Student: The target is Regulator of ribonuclease activity A: MEYNTSELCDMYLDVVDVVEPMFSNYGGCSSFGGSISTIKCFEDNGLITDVLQEDGQGKVLLVDGGGSLRRALIDGTIAELAVSNNWEGIIVYGSVRDVDALEELDIGIQALASIPVGADGNSVGEVDIPVNFGGVTFLPGDHIYADNTGIILSPEPLDIE

The starting binder is: EEPERRRRIYRLFREAFRAYLEFDGSGFEELYELFLEAYREVREYEDDQIRRIFLSIIADAIENIEDPEARERLIELYDEFLA

Predicted starting complex, target first:
Amino acid sequence: MEYNTSELCDMYLDVVDVVEPMFSNYGGCSSFGGSISTIKCFEDNGLITDVLQEDGQGKVLLVDGGGSLRRALIDGTIAELAVSNNWEGIIVYGSVRDVDALEELDIGIQALASIPVGADGNSVGEVDIPVNFGGVTFLPGDHIYADNTGIILSPEPLDIE
Amino acid sequence: EEPERRRRIYRLFREAFRAYLEFDGSGFEELYELFLEAYREVREYEDDQIRRIFLSIIADAIENIEDPEARERLIELYDEFLA
Repeated sequence: MEYNTSELCDMYLDVVDVVEPMFSNYGGCSSFGGSISTIKCFEDNGLITDVLQEDGQGKVLLVDGGGSLRRALIDGTIAELAVSNNWEGIIVYGSVRDVDALEELDIGIQALASIPVGADGNSVGEVDIPVNFGGVTFLPGDHIYADNTGIILSPEPLDIE
Repeated sequence: EEPERRRRIYRLFREAFRAYLEFDGSGFEELYELFLEAYREVREYEDDQIRRIFLSIIADAIENIEDPEARERLIELYDEFLA
């Protein structure tokens, strides 16, 4: 579960897409990866909660929050839910809160920023659809690898030995 | 063969979606050919997730492409896929 995105880029440059460097690590795992599940939503985290209740082993939840920094999509309670269901990580094109709690959890979490204001919970949005941010198009079932250097995407699992 | 086919379909989706997002009003025939190539592959590939991804991409393009003739052609392809 420990990845080195720099080494993966050196080995797989022609295969991987590199996400633009706009994310910070907020979780307790600085290195994480897996196949992705996708959500598109705007200042509403109801679908995030719904999806994270599923078994997340080997999976990363990728949330296109429209880049909104006004309301946090992930909080301590939601992150605890993700840990309890074995999610490898969460990547949010948007913001998070409860960052002191997040850093204590056994999960990878990357986001654009933190803000103490919470989101709505009406489950408005879409799941399992393509999303585009950071110069990269993400399809459900792609593989993501992340560490403190960055985030990379591969259409297939990379051979890491 | 199945992993190779899935890989090719995903490559086509990525190419079509990016081309659509970068579309500036010129070169629609190239964009349309990408959608058509994806359509042909997805039609023969019986997977609900892959079908949903294709429909999501083309529906987004239909909603946001401003050229009426381009939009109409994409609508025709969308309708044909659903039939």

Tutor: Every structure and outcome we discuss comes from a model's predictions, not from measurement.

Student: In the first trial, the binder's Arg7, on helix 1, forms a salt bridge with the target's Glu156. Would Arg7 to Ala help or hurt the interaction?

Tutor: Neither, really, by prediction. Alanine only grazes Glu156, so the bridge seems dispensable. The starting design stays.

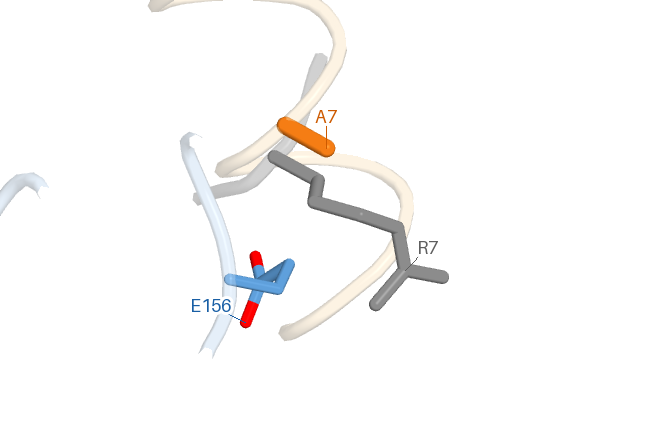
Arg7 to Ala near Glu156, with the old side chain gray, the new one orange and target residues blue. The close-ups each come from a single predicted structure, whose polar contacts are dashed; the description keeps to bonds found in a majority of the models.

Student: Phe17, also on helix 1, rests against the target's Pro130 and Thr137. Does Phe17 to Asp compromise binding?

Tutor: Yes, predicted binding suffers, and no reliable pose emerges. A short, charged side chain probably cannot cover that largely nonpolar patch.

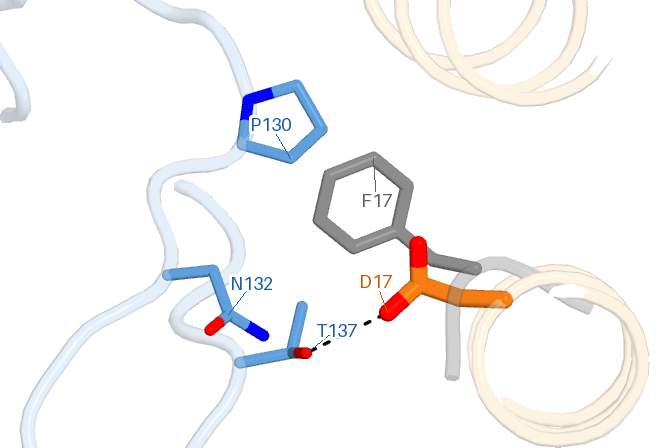
Phe17 to Asp, with the target's Pro130, Asn132 and Thr137.

Student: The binder's Arg18 hydrogen-bonds to the backbone of the target's Gly135, while Ser56, on helix 3, brushes the target's Ile129 and Pro130. Would adopting Arg18 to Asp with Ser56 to Trp improve our hit?

Tutor: Yes, a predicted improvement, and both carry forward. Asp18 hydrogen-bonds to the target's Thr137. Trp56 lies against the target's Glu126, Ile129 and Pro130, and hydrogen-bonds to Glu126. The large ring plausibly covers surface that serine left open, but this trial cannot divide the credit.

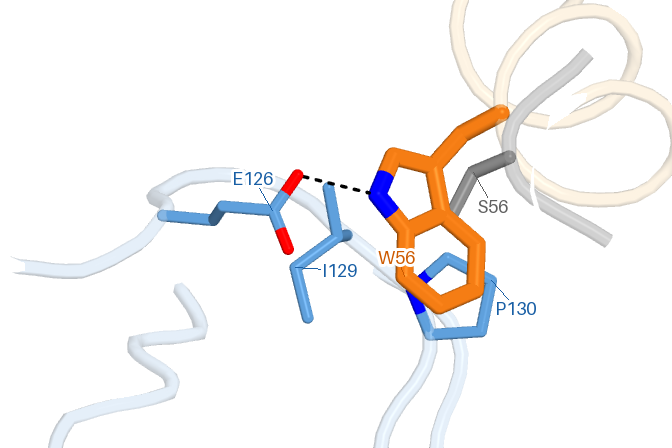
Ser56 to Trp, with the target's Glu126, Ile129 and Pro130.

Student: Say we engineer Trp56 to Val, replacing the ring that touches those three target residues. Gain, loss, or no real change?

Tutor: A predicted loss. Valine still meets Ile129 and Pro130 but misses Glu126. Elsewhere, the binder's Arg14 and Gln49 lose their packing against the target's Leu139 and Pro140, respectively. Tryptophan's reach and hydrogen-bonding NH seem to matter, so it stays.

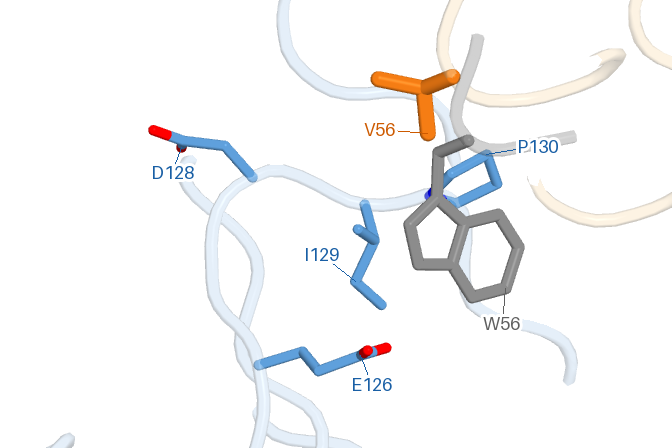
Trp56 to Val, with the target's Glu126, Asp128, Ile129 and Pro130.

Student: Ile53, on helix 3, sits against the target's Pro140. Is the interaction likely to be reinforced by Ile53 to Phe?

Tutor: No, it is likely to be badly undermined, and the model cannot place the binder with confidence. Both residues are hydrophobic, so the ring may simply be too bulky.

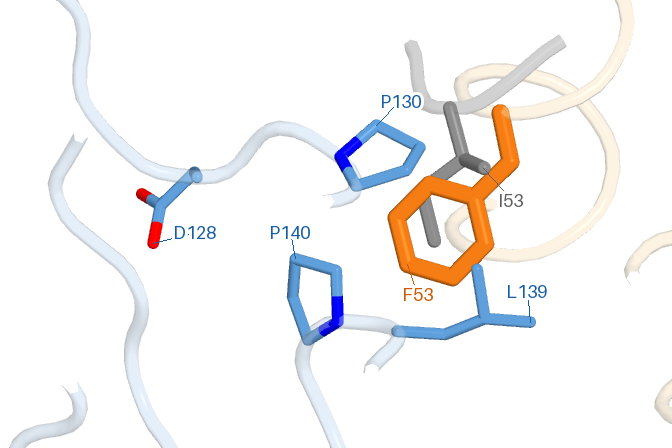
Ile53 to Phe, with the target's Asp128, Pro130, Leu139 and Pro140.

Student: Leu21, on helix 1, leans on the target's Asn132. Would Leu21 to Arg help or hurt?

Tutor: It is predicted to hurt greatly, leaving no dependable pose. Although asparagine is polar, this spot may need compact nonpolar packing that a long, charged chain cannot supply.

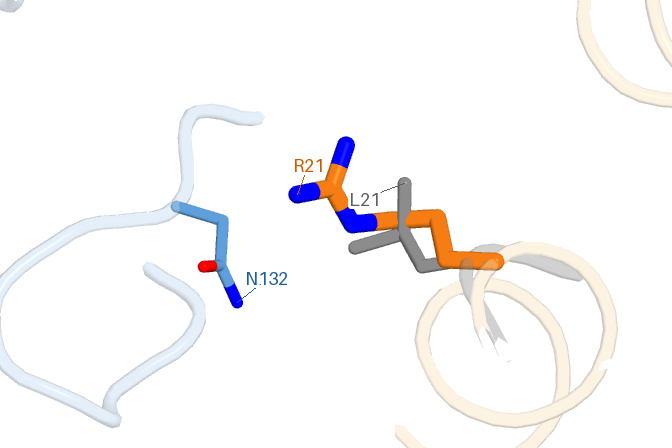
Leu21 to Arg beside the target's Asn132.

Student: Arg6, early in helix 1, hydrogen-bonds to the target's backbone at Gly141 and Pro155. Does Arg6 to Gln compromise binding relative to the best design so far?

Tutor: Yes, severely in the prediction, with no convincing placement. Glutamine can donate hydrogen bonds too, but it is shorter and neutral, so perhaps it cannot span both sites.

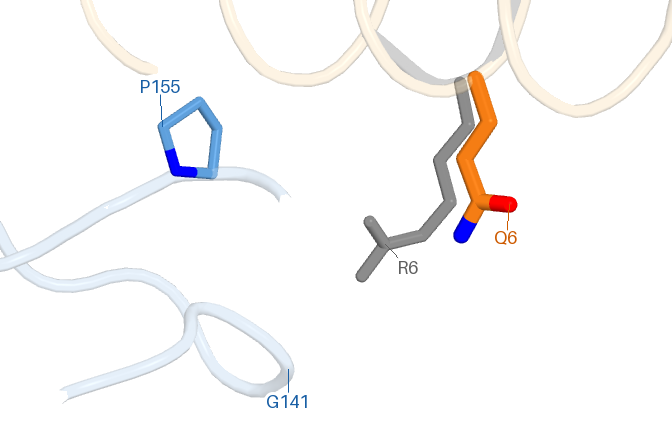
Arg6 to Gln, with the target's Gly141 and Pro155.

Student: Back to the binder's Phe17, over the target's Pro130 and Thr137. Would switching to the Phe17 to Met variant improve our hit?

Tutor: No, a predicted setback. Methionine keeps both contacts, but the binder's Gln49 and Trp56 no longer pack against the target's Pro140 and Glu126, respectively. Given the aspartate result too, a rigid aromatic ring may seat the binder best.

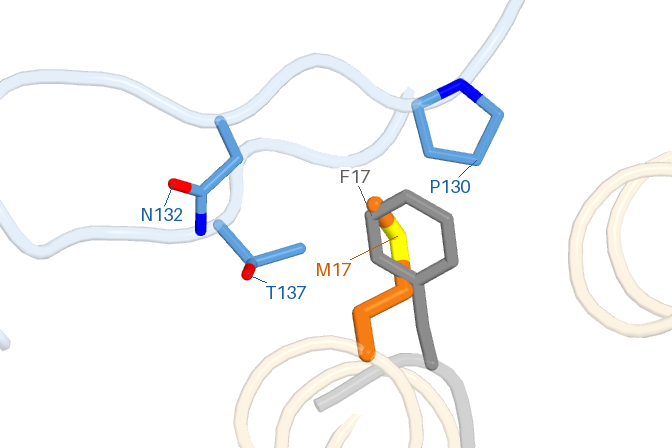
Phe17 to Met, with the target's Pro130, Asn132 and Thr137.

Student: On helix 3, Ile53 contacts the target's Pro140, and Ile57 its Pro130. Say we make Ile53 to Gln and Ile57 to Leu. Gain, loss, or no real change?

Tutor: A large predicted loss, without a trustworthy pose. Glutamine brings polarity to a hydrophobic contact, and leucine branches differently from isoleucine. Either or both could be responsible.

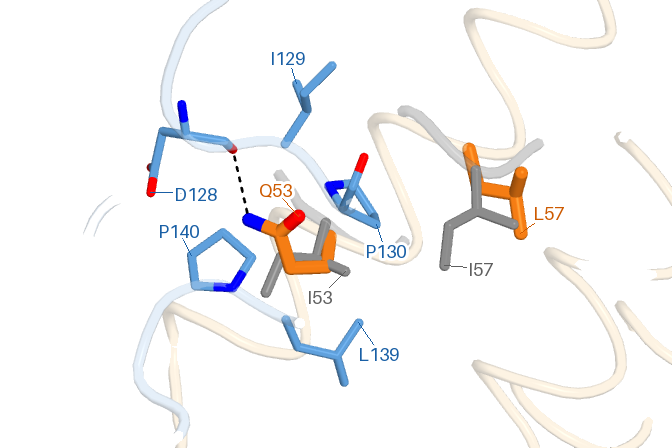
Ile53 to Gln and Ile57 to Leu, with target residues including Pro130, Leu139 and Pro140.

Student: Arg14, on helix 1, touches the target's Thr137 and Leu139, hydrogen-bonds to Thr137's backbone and forms a salt bridge with its Asp142. Is Arg14 to Glu likely to reinforce the interaction?

Tutor: No, it is expected to weaken it drastically, and the pose becomes uncertain. Glutamate probably repels Asp142, and it cannot donate that hydrogen bond.

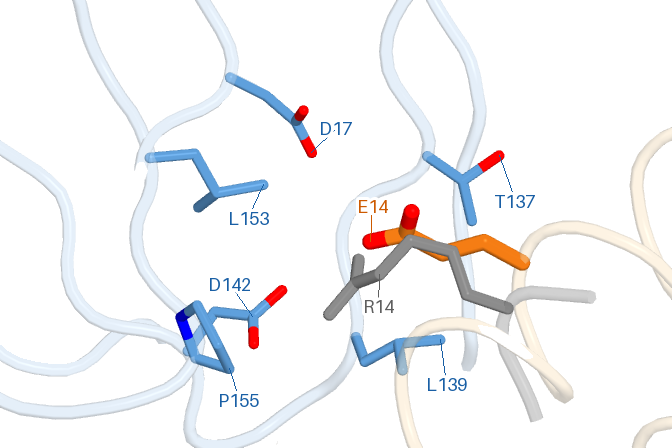
Arg14 to Glu, with target residues including Asp17, Thr137, Leu139 and Asp142.

Student: Would Ile57 to Phe, where the binder meets the target's Pro130, help or hurt?

Tutor: The model says it hurts a great deal, and offers no credible pose. Rings often stack well on proline, but there may be no room for one here.

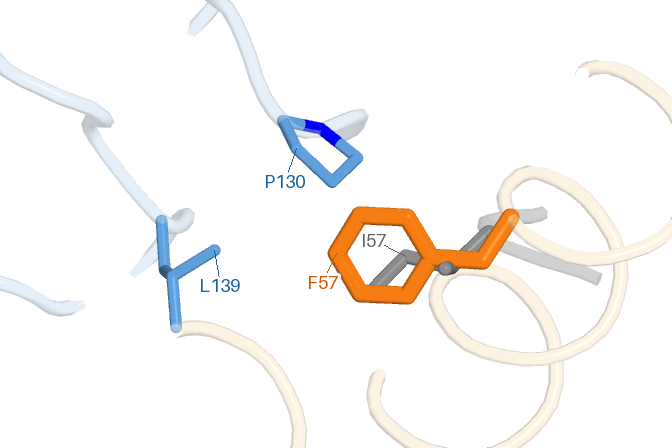
Ile57 to Phe, with the target's Pro130 and Leu139.

Student: Tyr10, on helix 1, lies against the target's Leu139 and Asp142 and hydrogen-bonds to its Pro140 backbone. Does Tyr10 to Arg compromise binding?

Tutor: No, it is a predicted improvement and joins the best design so far. Arginine keeps the Leu139 contact and the hydrogen bond while adding a salt bridge to Asp142. That charge pairing probably explains the gain, even though the binder's Phe13 slips off Leu139.

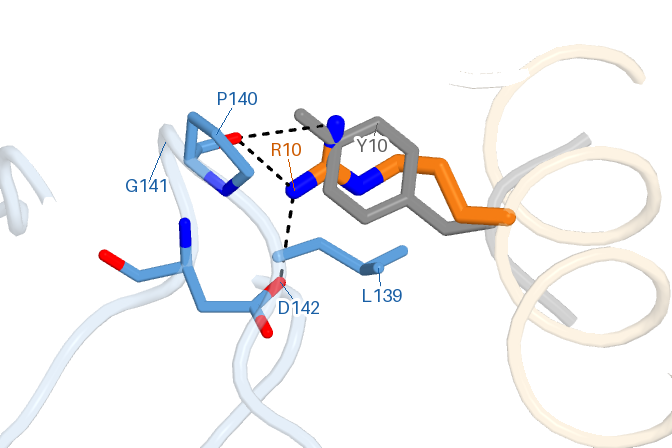
Tyr10 to Arg, with the target's Leu139, Pro140, Gly141 and Asp142.

Student: The binder's Arg7 still pairs with the target's Glu156, while Arg11, a helical turn away, has no lasting target contact. Would taking Arg7 to Ala together with Arg11 to Asn improve our hit?

Tutor: Yes, computed binding improves, and both are kept. Ala7 settles against the target's Pro155, which Asn11 grazes. The binder's Arg6 takes over the Glu156 salt bridge and Arg10 gains contact with the target's Gly141, though Ile53 loses a contact with Pro130. Shorter side chains may let helix 1 nestle closer. Alanine alone made no real difference earlier, but in a different background, so neither change gets sole credit.

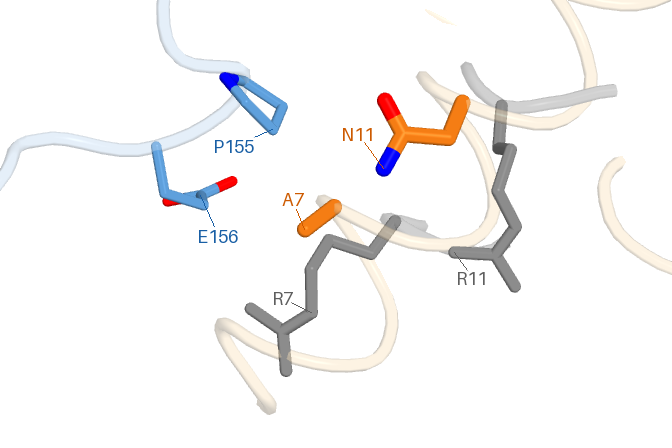
Arg7 to Ala and Arg11 to Asn, with the target's Pro155 and Glu156.

Student: Leu77, on helix 4, makes no consistent contact with the target. Say we introduce Leu77 to Ile. Gain, loss, or no real change?

Tutor: No real change is predicted. Isoleucine also stays clear of the target, as expected for a conservative swap away from the interface. Leucine remains.

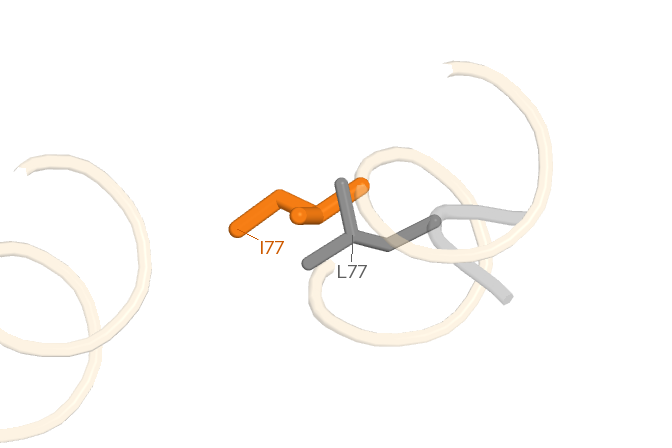
Leu77 to Ile, with no target residue near enough to show.

Student: Phe13, on helix 1, is against the target's Leu139 again in the best design so far. Is Phe13 to Leu likely to reinforce the interaction?

Tutor: Yes, likely reinforced, so it carries forward. Leucine only skims Leu139, and the contacts do not explain the gain.

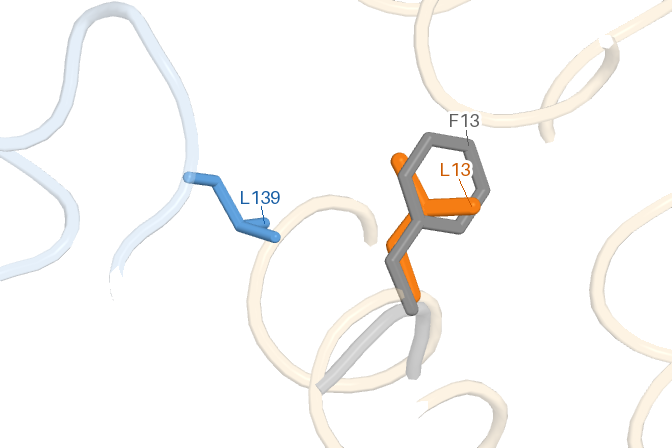
Phe13 to Leu beside the target's Leu139.

Student: Which design is best overall?

Tutor: That last one, predicted to bind far better than the start, with a confidently modelled interface. It carries Arg7 to Ala, Tyr10 to Arg, Arg11 to Asn, Phe13 to Leu, Arg18 to Asp and Ser56 to Trp: EEPERRARIRNLLREAFDAYLEFDGSGFEELYELFLEAYREVREYEDDQIRRIFLWIIADAIENIEDPEARERLIELYDEFLA

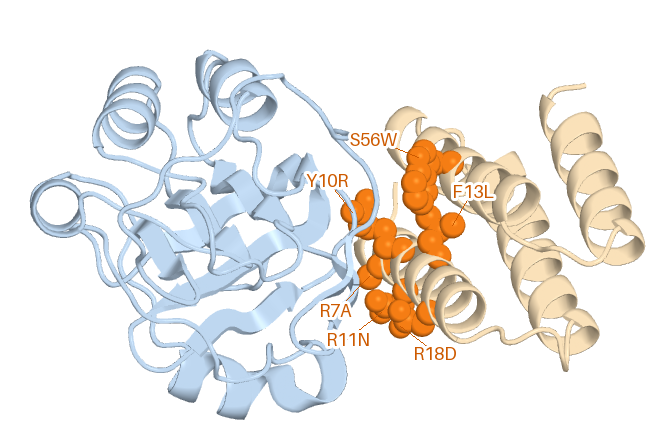
The final complex, with the target pale blue, the binder pale orange and the changed side chains as orange spheres.

Student: So what does this target want from a binder?

Tutor: On helix 1, the predictions favor arginines at 10 and 14, both pairing with the target's Asp142, with Arg14 also reaching its Asp17. They favor keeping Arg6, aromatic Phe17 over the target's Pro130 and Thr137, and Leu21 against its Asn132. Leucine is preferred at 13. Shorter residues at 7 and 11 beside the target's Pro155, and Asp18 by its Thr137, also fit, though their individual contributions are unresolved.

On helix 3, they favor isoleucines at 53 and 57 against the target's Pro140 and Pro130, and a tryptophan at 56 reaching its Glu126. They argue against negative charge at 14 or 17, methionine at 17, arginine at 21, glutamine at 6, shrinking 56 to valine, and bulky rings at 53 or 57.